# Reading an antibody interface with a beauvericin synthetase carrier domain

The target was the carrier domain of beauvericin nonribosomal cyclodepsipeptide synthetase from Beauveria bassiana, and the binder was an antibody Fv.

Target sequence: TLETGPEARLKEVWLQSFNLEPASPKCGASFFELGGDSITAIKMVNMARAAGLELKVSDIFQNPTLARLQAVMSGDS

Starting design: VH: QVQLVQSGAEVKKPGASVKVSCKGSGYTFEYYYIHWVRQAPGQRLEWIGEIMPINGNIKYNQKFKGRVTLTVDISASTAYMELSSLRSEDTAVYYCARDDELPGNYLTLNIWGQGTLVTVSS VL: DVVMTQSPLSLPVTPGEPASISCRSSQSLVLSEDNNLLNWYLQKPGQSPQLLIYGASNRASGVPDRFSGSGSGTDFTLKISRVEAEDVGVYYCMQARYTPWTFGQGTKVEIK

Backbone model:
Amino acid sequence: TLETGPEARLKEVWLQSFNLEPASPKCGASFFELGGDSITAIKMVNMARAAGLELKVSDIFQNPTLARLQAVMSGDS
Amino acid sequence: QVQLVQSGAEVKKPGASVKVSCKGSGYTFEYYYIHWVRQAPGQRLEWIGEIMPINGNIKYNQKFKGRVTLTVDISASTAYMELSSLRSEDTAVYYCARDDELPGNYLTLNIWGQGTLVTVSS
Amino acid sequence: DVVMTQSPLSLPVTPGEPASISCRSSQSLVLSEDNNLLNWYLQKPGQSPQLLIYGASNRASGVPDRFSGSGSGTDFTLKISRVEAEDVGVYYCMQARYTPWTFGQGTKVEIK
Repeated sequence: TLETGPEARLKEVWLQSFNLEPASPKCGASFFELGGDSITAIKMVNMARAAGLELKVSDIFQNPTLARLQAVMSGDS
Repeated sequence: QVQLVQSGAEVKKPGASVKVSCKGSGYTFEYYYIHWVRQAPGQRLEWIGEIMPINGNIKYNQKFKGRVTLTVDISASTAYMELSSLRSEDTAVYYCARDDELPGNYLTLNIWGQGTLVTVSS
Repeated sequence: DVVMTQSPLSLPVTPGEPASISCRSSQSLVLSEDNNLLNWYLQKPGQSPQLLIYGASNRASGVPDRFSGSGSGTDFTLKISRVEAEDVGVYYCMQARYTPWTFGQGTKVEIK
């Protein structure tokens, strides 16, 4: 179903990128702990673009957990 | 099993600096943010800042801007907080804590060090 | 900075009775529709803070079910259904939505 916020759309990208269930304890692990690499990051950026999000590879490496990426998307100061 | 162990208590004079260490064990140190929080006597907890060891990214509470430096030594699984130009109001217990993103993607300070008392007296 | 305001600041209780602590934030703590970045901590005498409740309503590992949290947006509540002697200490709410992360003043729970 369509979720209206960029944070919810980013969560879906994260879950798909790492083949995670929403309730998985691993959902909160860092990009690196989940085995993410530059190929993973590029795939995430492409999926994010398809979901209407403007995400850069550098955003992922600098904010390597889902909640921190979500905060960047929503303008955390 | 996951544990943060801090260096011992310090007594300092105004104008000096202090460097508190926080050694992590039982986990992959570089993959988790380390936060620093202090508590002056009778006061609320106060967030100082955070550092992500794997990329070196740091955020500081602007209240401490210019006086605090956060660093890490990944090979020693140790984070450091240095506070300079000490004043009597910097007397506090200083804690390190590991950031855990718990199920449902909630940011928490879940694992805490035992605290380091820093006393600044003239 | 987000201001966190707790009420009451002192809470003497009789063992076995319920306790309730309020926490208000100066800004909404919602990160996403259901995700409130509000945590509760207990600091027992002489100890480091320990996480009790995360995301407003989720009990941390090992926390007894007499502790519950509720609320969203800017208004949050921690309840202890039956206070025990081991529950004494200072309870803090903390927001993790915006940097700097900020804590409430604390609520000191004592046995009377």

Residues are numbered sequentially along each chain, not by an antibody scheme. Every structure and every effect on binding described here came from computer prediction, not from measurement.

The site spanned helices and loops. The heavy chain covered target Phe32, Glu33 and the stretch from Phe61 to Arg68, with heavy-chain Glu50 and Asp99 forming salt bridges to that arginine. The light chain mainly met the region from target Ala67 to Ser77.

## Design 1: heavy-chain Tyr31 to Phe

Heavy-chain Tyr31, in CDR-H1, rested against target Phe32 and Glu33. Changing it to Phe removed only its hydroxyl.

The modelled interaction stayed about the same, and the starting design was kept. Phe touched the same two residues, suggesting that the hydroxyl contributed little.

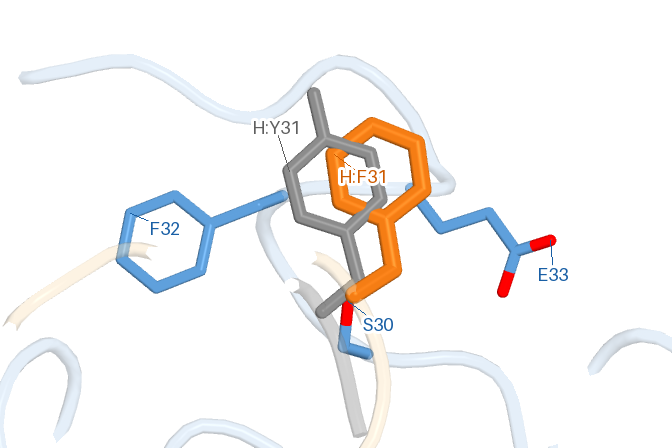
Heavy-chain Tyr31 to Phe near target Ser30, Phe32 and Glu33, with the old side chain gray, the new one orange and target residues blue. The close-ups each come from a single predicted structure, whose polar contacts are dashed; a bond that most other predictions lack is treated as absent in the text.

## Design 2: heavy-chain Asn105 to Trp

Heavy-chain Asn105, in CDR-H3, hydrogen-bonded to the backbone of target Cys27 and touched Leu66. It was changed to Trp.

This weakened the modelled interaction. No reliable pose emerged, but the large indole may have been hard to fit where a small amide had been.

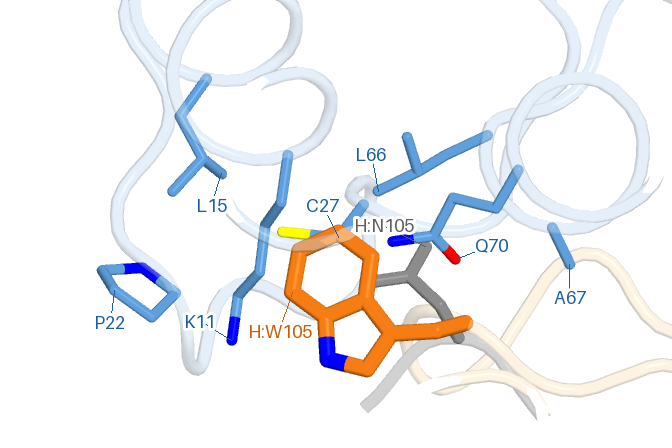
Heavy-chain Asn105 to Trp, with target residues including Cys27, Leu66, Ala67 and Gln70.

## Design 3: heavy-chain Tyr31 to Lys and Asp99 to Glu

Heavy-chain Tyr31, against target Phe32 and Glu33, became Lys. Heavy-chain Asp99, the CDR-H3 partner of target Arg68, became Glu.

The modelled interaction grew much stronger, making this the best design so far. Lys31 kept both contacts and added a hydrogen bond from its backbone to target Ser30, while Glu99 kept the salt bridge. Heavy-chain Met52 now touched target Phe32, and heavy-chain Gly104 formed a backbone hydrogen bond with target Gly28. Hydrogen bonds from heavy-chain His35 and Glu101 to target Arg68 and Thr65, respectively, were lost.

A positive charge near target Glu33, a longer acid reaching Arg68, or both may have helped. Both changes were carried forward.

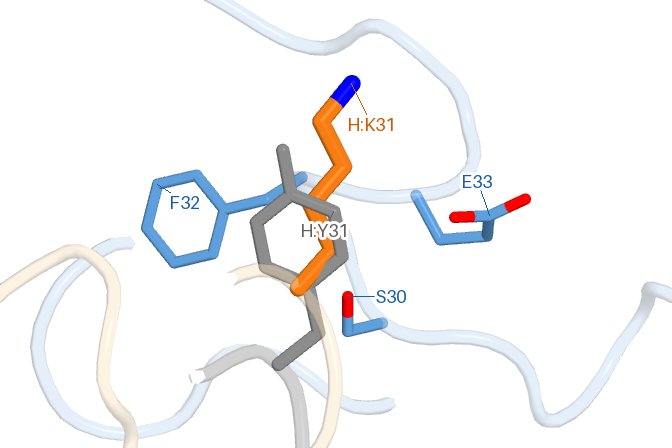
Heavy-chain Tyr31 to Lys beside target Ser30, Phe32 and Glu33.

## Design 4: heavy-chain Pro103 to Leu

Heavy-chain Pro103, which lay against target Pro25 from within CDR-H3, was changed to Leu.

There was little difference in the modelled interaction, and Pro stayed. Leu found no consistent partner, and the bond from heavy-chain Gly104 to target Gly28 disappeared, so these loop contacts appeared dispensable.

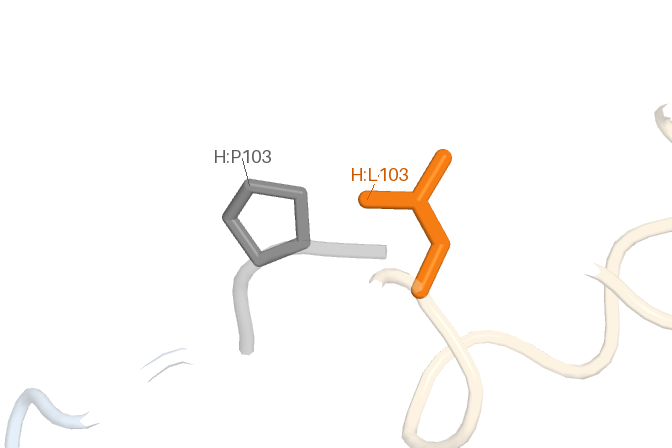
Heavy-chain Pro103 to Leu, with the earlier binder laid onto the new pose and no target residue close enough to draw.

## Design 5: heavy-chain Glu101 to Asp and light-chain Leu31 to Tyr

Heavy-chain Glu101, in CDR-H3, touched target Ala29 and sat near the similarly charged Glu33; it became Asp. Light-chain Leu31, in CDR-L1, lay across target Ala67, Gln70 and Ala71; it became Tyr.

The modelled interaction became much weaker, with no dependable pose. Either shortening the acid or placing a larger side chain against the helix could have disturbed the fit.

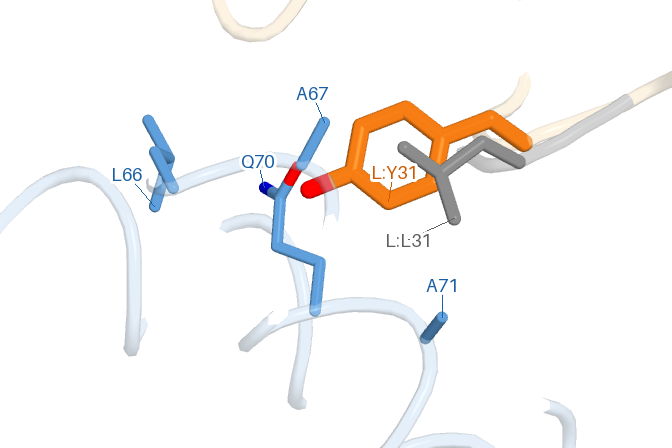
Light-chain Leu31 to Tyr, laid onto the earlier pose beside target Leu66, Ala67, Gln70 and Ala71.

## Design 6: heavy-chain Tyr33 to Asp, Asn55 to Met and Glu101 to Tyr

Heavy-chain Tyr33, in CDR-H1 against target Pro64 and Arg68, became Asp. Heavy-chain Asn55, in CDR-H2 and hydrogen-bonded to the backbone of target Phe61, became Met. Heavy-chain Glu101, beside target Ala29, became Tyr.

Together they greatly weakened the modelled interaction and left the pose uncertain. Lost ring packing, a lost amide and added bulk were all plausible causes.

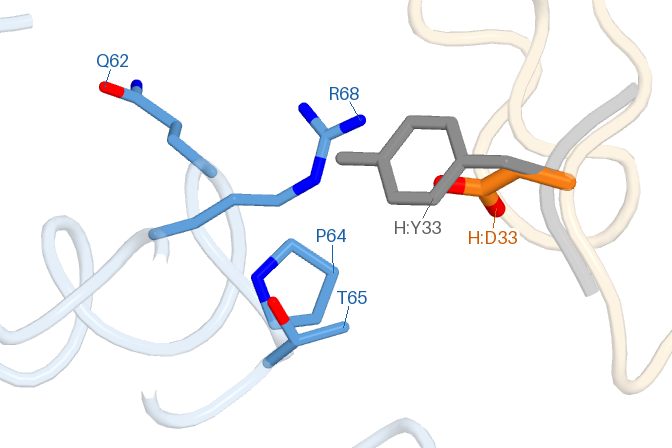
Heavy-chain Tyr33 to Asp, laid onto the earlier pose near target Gln62, Pro64, Thr65 and Arg68.

## Design 7: heavy-chain Asn105 to Asp

In the best design so far, heavy-chain Asn105 touched target Leu66 and Ala67 and hydrogen-bonded to Gln70 and the Ala67 backbone. It was changed to Asp.

The modelled interaction got weaker. Asp gained a salt bridge to target Lys11 and still bonded to Gln70, but lost the backbone bond. Unlike Asn, a charged Asp side chain cannot donate a hydrogen bond. Taken with the Trp result, this suggested a preference for a small, neutral amide.

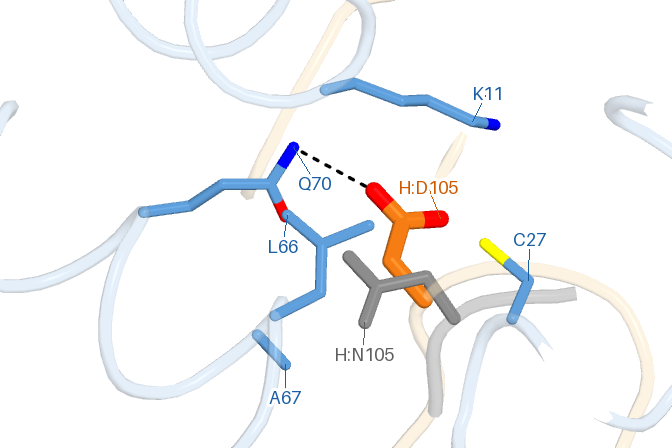
Heavy-chain Asn105 to Asp among target Lys11, Cys27, Leu66, Ala67 and Gln70.

## Design 8: heavy-chain Tyr33 to Ile and light-chain Arg97 to Tyr

Ile replaced heavy-chain Tyr33 over target Pro64 and Arg68. Tyr replaced light-chain Arg97, a CDR-L3 residue salt-bridged to target Asp76.

The result was a much weaker modelled interaction, and the binder could not be placed reliably. Losing the charge pair may have mattered, as may the fit of Ile, which branches close to the backbone.

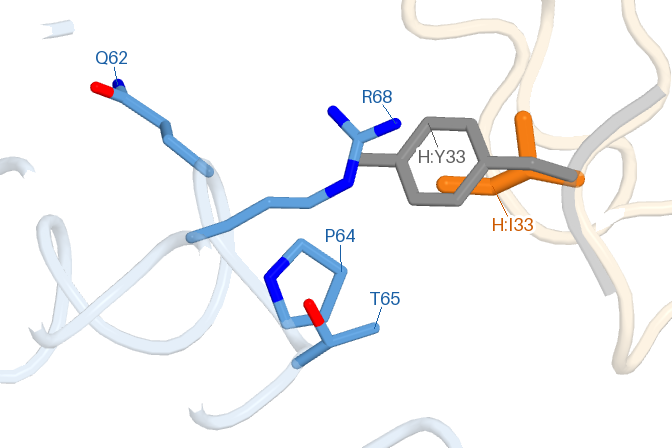
Heavy-chain Tyr33 to Ile, laid onto the earlier pose near target Gln62, Pro64, Thr65 and Arg68.

## Design 9: heavy-chain Phe29 to Ser and Lys31 to Tyr, light-chain Leu31 to Tyr

Heavy-chain Phe29, in CDR-H1, had no consistent target contact and became Ser. Heavy-chain Lys31, at target Ser30, Phe32 and Glu33, returned to Tyr. Light-chain Leu31, on target Ala67, Gln70 and Ala71, also became Tyr.

The modelled interaction weakened sharply. Heavy-chain Tyr31 lacked the bond to target Ser30, while light-chain Tyr31 hydrogen-bonded to target Gln70 and the backbones of Ala67 and Ala71. These new bonds evidently did not offset the costs, which may have included losing Phe29 as an internal support for its loop.

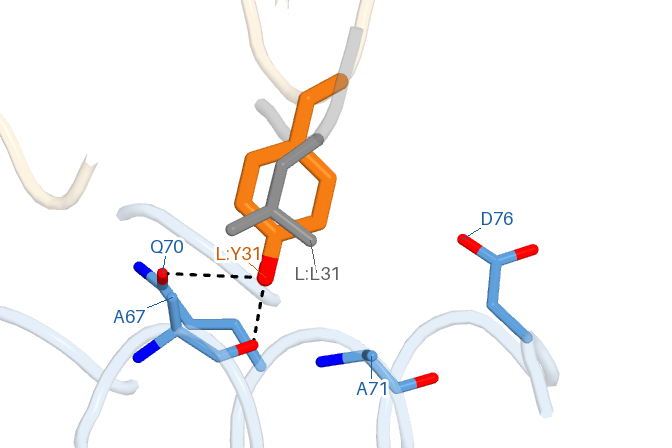
Light-chain Leu31 to Tyr beside target Ala67, Gln70, Ala71 and Asp76.

## Design 10: light-chain Leu31 to Gln

Light-chain Leu31, covering target Ala67, Gln70 and Ala71, was changed to the similarly sized but polar Gln.

This change alone made the modelled interaction much weaker. There was no trustworthy pose to inspect, but the two alanines offered a nonpolar patch that probably suited a compact hydrophobic side chain.

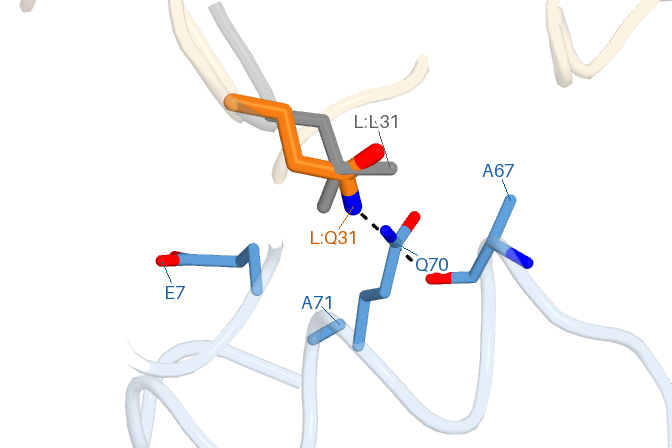
Light-chain Leu31 to Gln with target Glu7, Ala67, Gln70 and Ala71.

## Design 11: heavy-chain Tyr33 to Leu and Met52 to Leu, light-chain Tyr98 to His

Heavy-chain Tyr33 touched target Pro64 and Arg68, and heavy-chain Met52, in CDR-H2, touched target Phe32; both became Leu. Light-chain Tyr98, in CDR-L3 against target Asp76, became His.

The modelled interaction got stronger, and all three changes entered the best design so far. Leu33 preserved the ring's contacts, Leu52 spanned target Phe32 and Pro64, and His98 only grazed target Asp76. Heavy-chain Lys59 gained a hydrogen bond to target Asn63, and light-chain Arg97 reached target Ala71. Closer nonpolar packing was a plausible reason, though no single change could be credited.

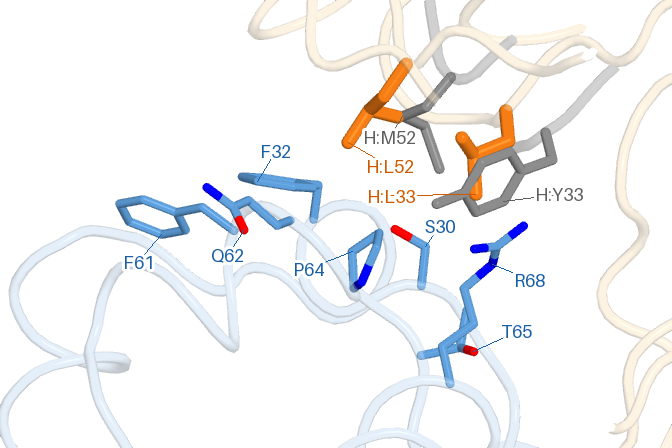
Heavy-chain Tyr33 to Leu and Met52 to Leu, with target residues including Phe32, Pro64 and Arg68.

## Design 12: heavy-chain Glu101 to Phe and Asn105 to Asp

Heavy-chain Glu101, near target Ala29 and Glu33, became Phe. Heavy-chain Asn105, hydrogen-bonded to target Ala67 and Gln70, became Asp.

A much weaker modelled interaction followed, without a reliable pose. Asp105 had already been unfavorable alone, and the bulky Phe may have added to the cost despite removing a negative charge near target Glu33.

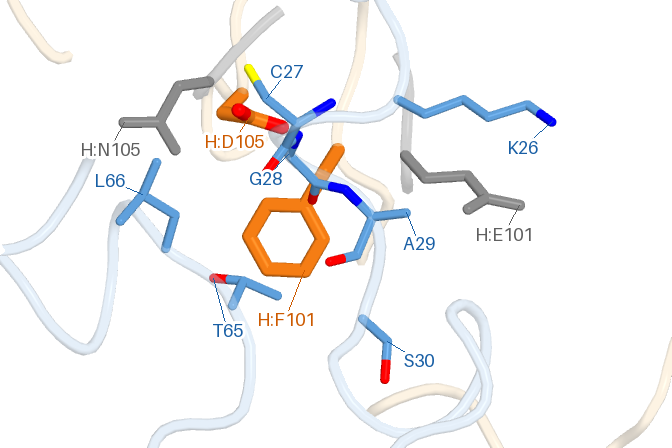
Heavy-chain Glu101 to Phe and Asn105 to Asp, laid onto the earlier pose near target Lys26 through Ser30, Thr65 and Leu66.

## Design 13: heavy-chain Tyr32 to Arg

Heavy-chain Tyr32, in CDR-H1, leaned on target Glu33 and hydrogen-bonded to it. It was changed to Arg.

The modelled interaction strengthened, and this became the best design so far. Arg stayed against target Glu33 and formed a salt bridge with it. Giving that acid an oppositely charged partner probably explained the gain.

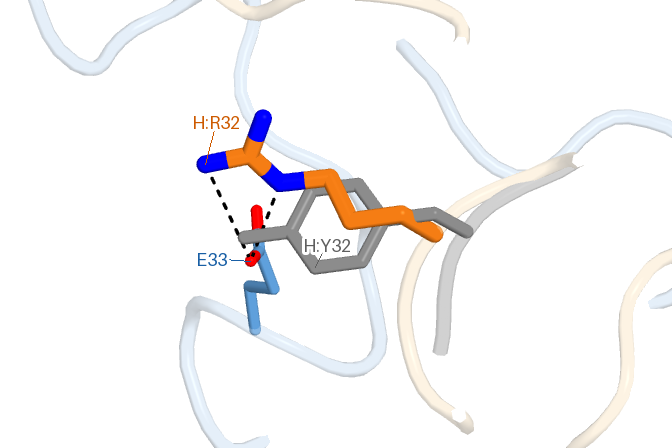
Heavy-chain Tyr32 to Arg beside target Glu33.

## Design 14: heavy-chain Leu33 to Val and light-chain Trp101 to Ser

Heavy-chain Leu33, now resting on target Arg68, became Val. Light-chain Trp101, in CDR-L3, only brushed that arginine and became Ser.

The pair weakened the modelled interaction. Val scarcely reached target Arg68, Ser made no lasting contact, and heavy-chain Asn105 lost its bond to the target Ala67 backbone. Shrinking both side chains may have left the arginine loosely enclosed.

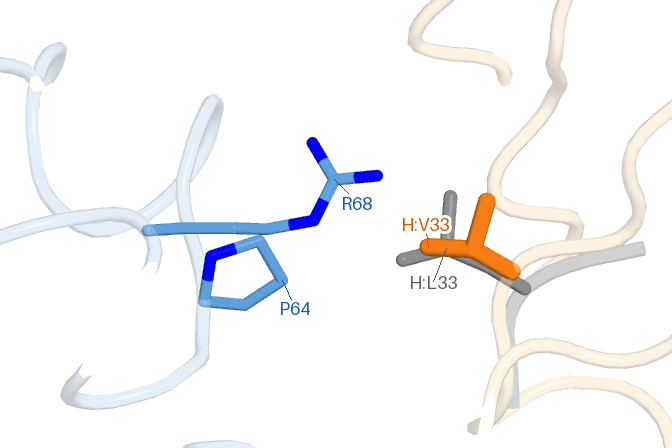
Heavy-chain Leu33 to Val near target Pro64 and Arg68.

## Design 15: heavy-chain Asn57 to Ser

Heavy-chain Asn57, in CDR-H2, touched target Gln62 and hydrogen-bonded to its backbone. It was shortened to Ser.

The modelled interaction was essentially unchanged, and Asn was retained. Ser made only glancing contact with target Gln62, so the hydrogen bond apparently mattered little.

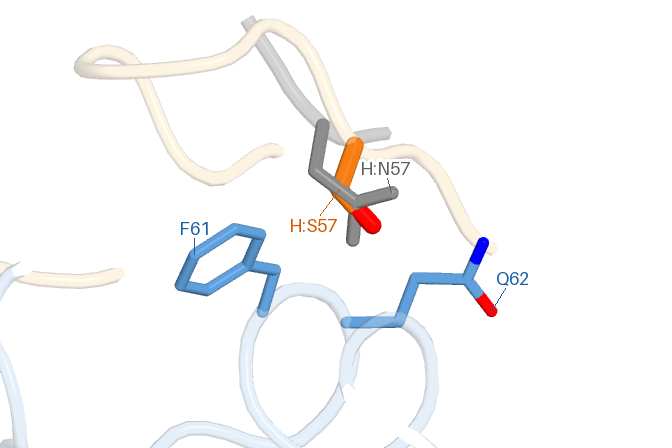
Heavy-chain Asn57 to Ser beside target Phe61 and Gln62.

## Design 16: heavy-chain Leu33 to Trp and light-chain Leu31 to His

Trp replaced heavy-chain Leu33 against target Arg68. His replaced light-chain Leu31 on target Ala67, Gln70 and Ala71.

The modelled interaction was much weaker and the pose unresolved. Trp may have crowded the arginine, while His, like Gln earlier, brought polarity to the alanine patch.

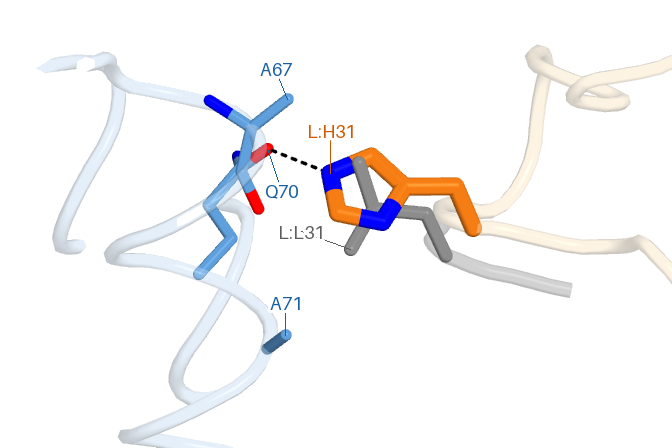
Light-chain Leu31 to His with target Ala67, Gln70 and Ala71.

## Design 17: heavy-chain Lys59 to Gln and light-chain His98 to Tyr

Heavy-chain Lys59, in CDR-H2, hydrogen-bonded to target Asn63 and lay near the likewise positive Arg68; it became Gln. Light-chain His98, now touching target Ser77, returned to Tyr.

These changes made the modelled interaction far weaker. Gln lost the hydrogen bond and only skimmed target Arg68, and Tyr had no stable partner. The lost contacts may have outweighed any relief of charge repulsion.

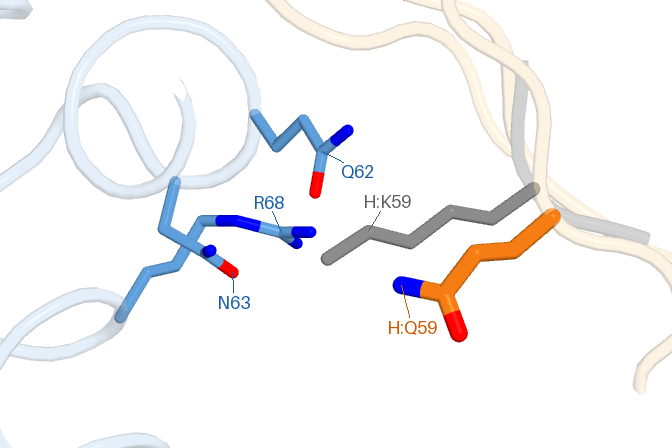
Heavy-chain Lys59 to Gln near target Gln62, Asn63 and Arg68.

## The final design

Design 13 was the best overall. It carried heavy-chain Tyr31 to Lys, Tyr32 to Arg, Tyr33 to Leu, Met52 to Leu and Asp99 to Glu, plus light-chain Tyr98 to His. Its modelled interaction was much stronger than the starting design's, with moderate confidence in the predicted interface.

Final sequence: VH: QVQLVQSGAEVKKPGASVKVSCKGSGYTFEKRLIHWVRQAPGQRLEWIGEILPINGNIKYNQKFKGRVTLTVDISASTAYMELSSLRSEDTAVYYCAREDELPGNYLTLNIWGQGTLVTVSS VL: DVVMTQSPLSLPVTPGEPASISCRSSQSLVLSEDNNLLNWYLQKPGQSPQLLIYGASNRASGVPDRFSGSGSGTDFTLKISRVEAEDVGVYYCMQARHTPWTFGQGTKVEIK

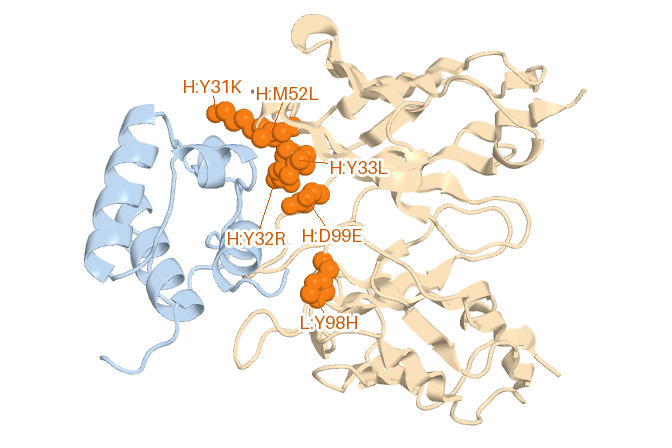
The whole final complex, with the target pale blue, the binder pale orange and side chains that differ from the start as orange spheres.

## What this target wants from a binder

The predictions favored complementary charges at two points. Target Glu33 was best served by heavy-chain Arg32, the only gain traced to a single change, with Lys31 alongside. Target Arg68 paired with heavy-chain Glu50 and Glu99.

Around these, they favored well-fitted hydrophobic side chains: light-chain Leu31 on target Ala67 and Ala71, heavy-chain Leu33 on target Arg68, and heavy-chain Leu52 across target Phe32 and Pro64. They also favored a neutral amide at heavy-chain 105 and, less certainly, keeping heavy-chain Lys59 with light-chain His98. Heavy-chain 57 and 103 each tolerated the one substitution tried.

The clearest things to avoid, by these predictions, were polar Gln at light-chain 31 and bulky Trp or acidic Asp at heavy-chain 105. Designs also fared worse with Tyr or His at light-chain 31, with Asp, Ile, Val or Trp at heavy-chain 33, or with heavy-chain Glu101 replaced. Those changes always came with others, so their individual costs remained uncertain.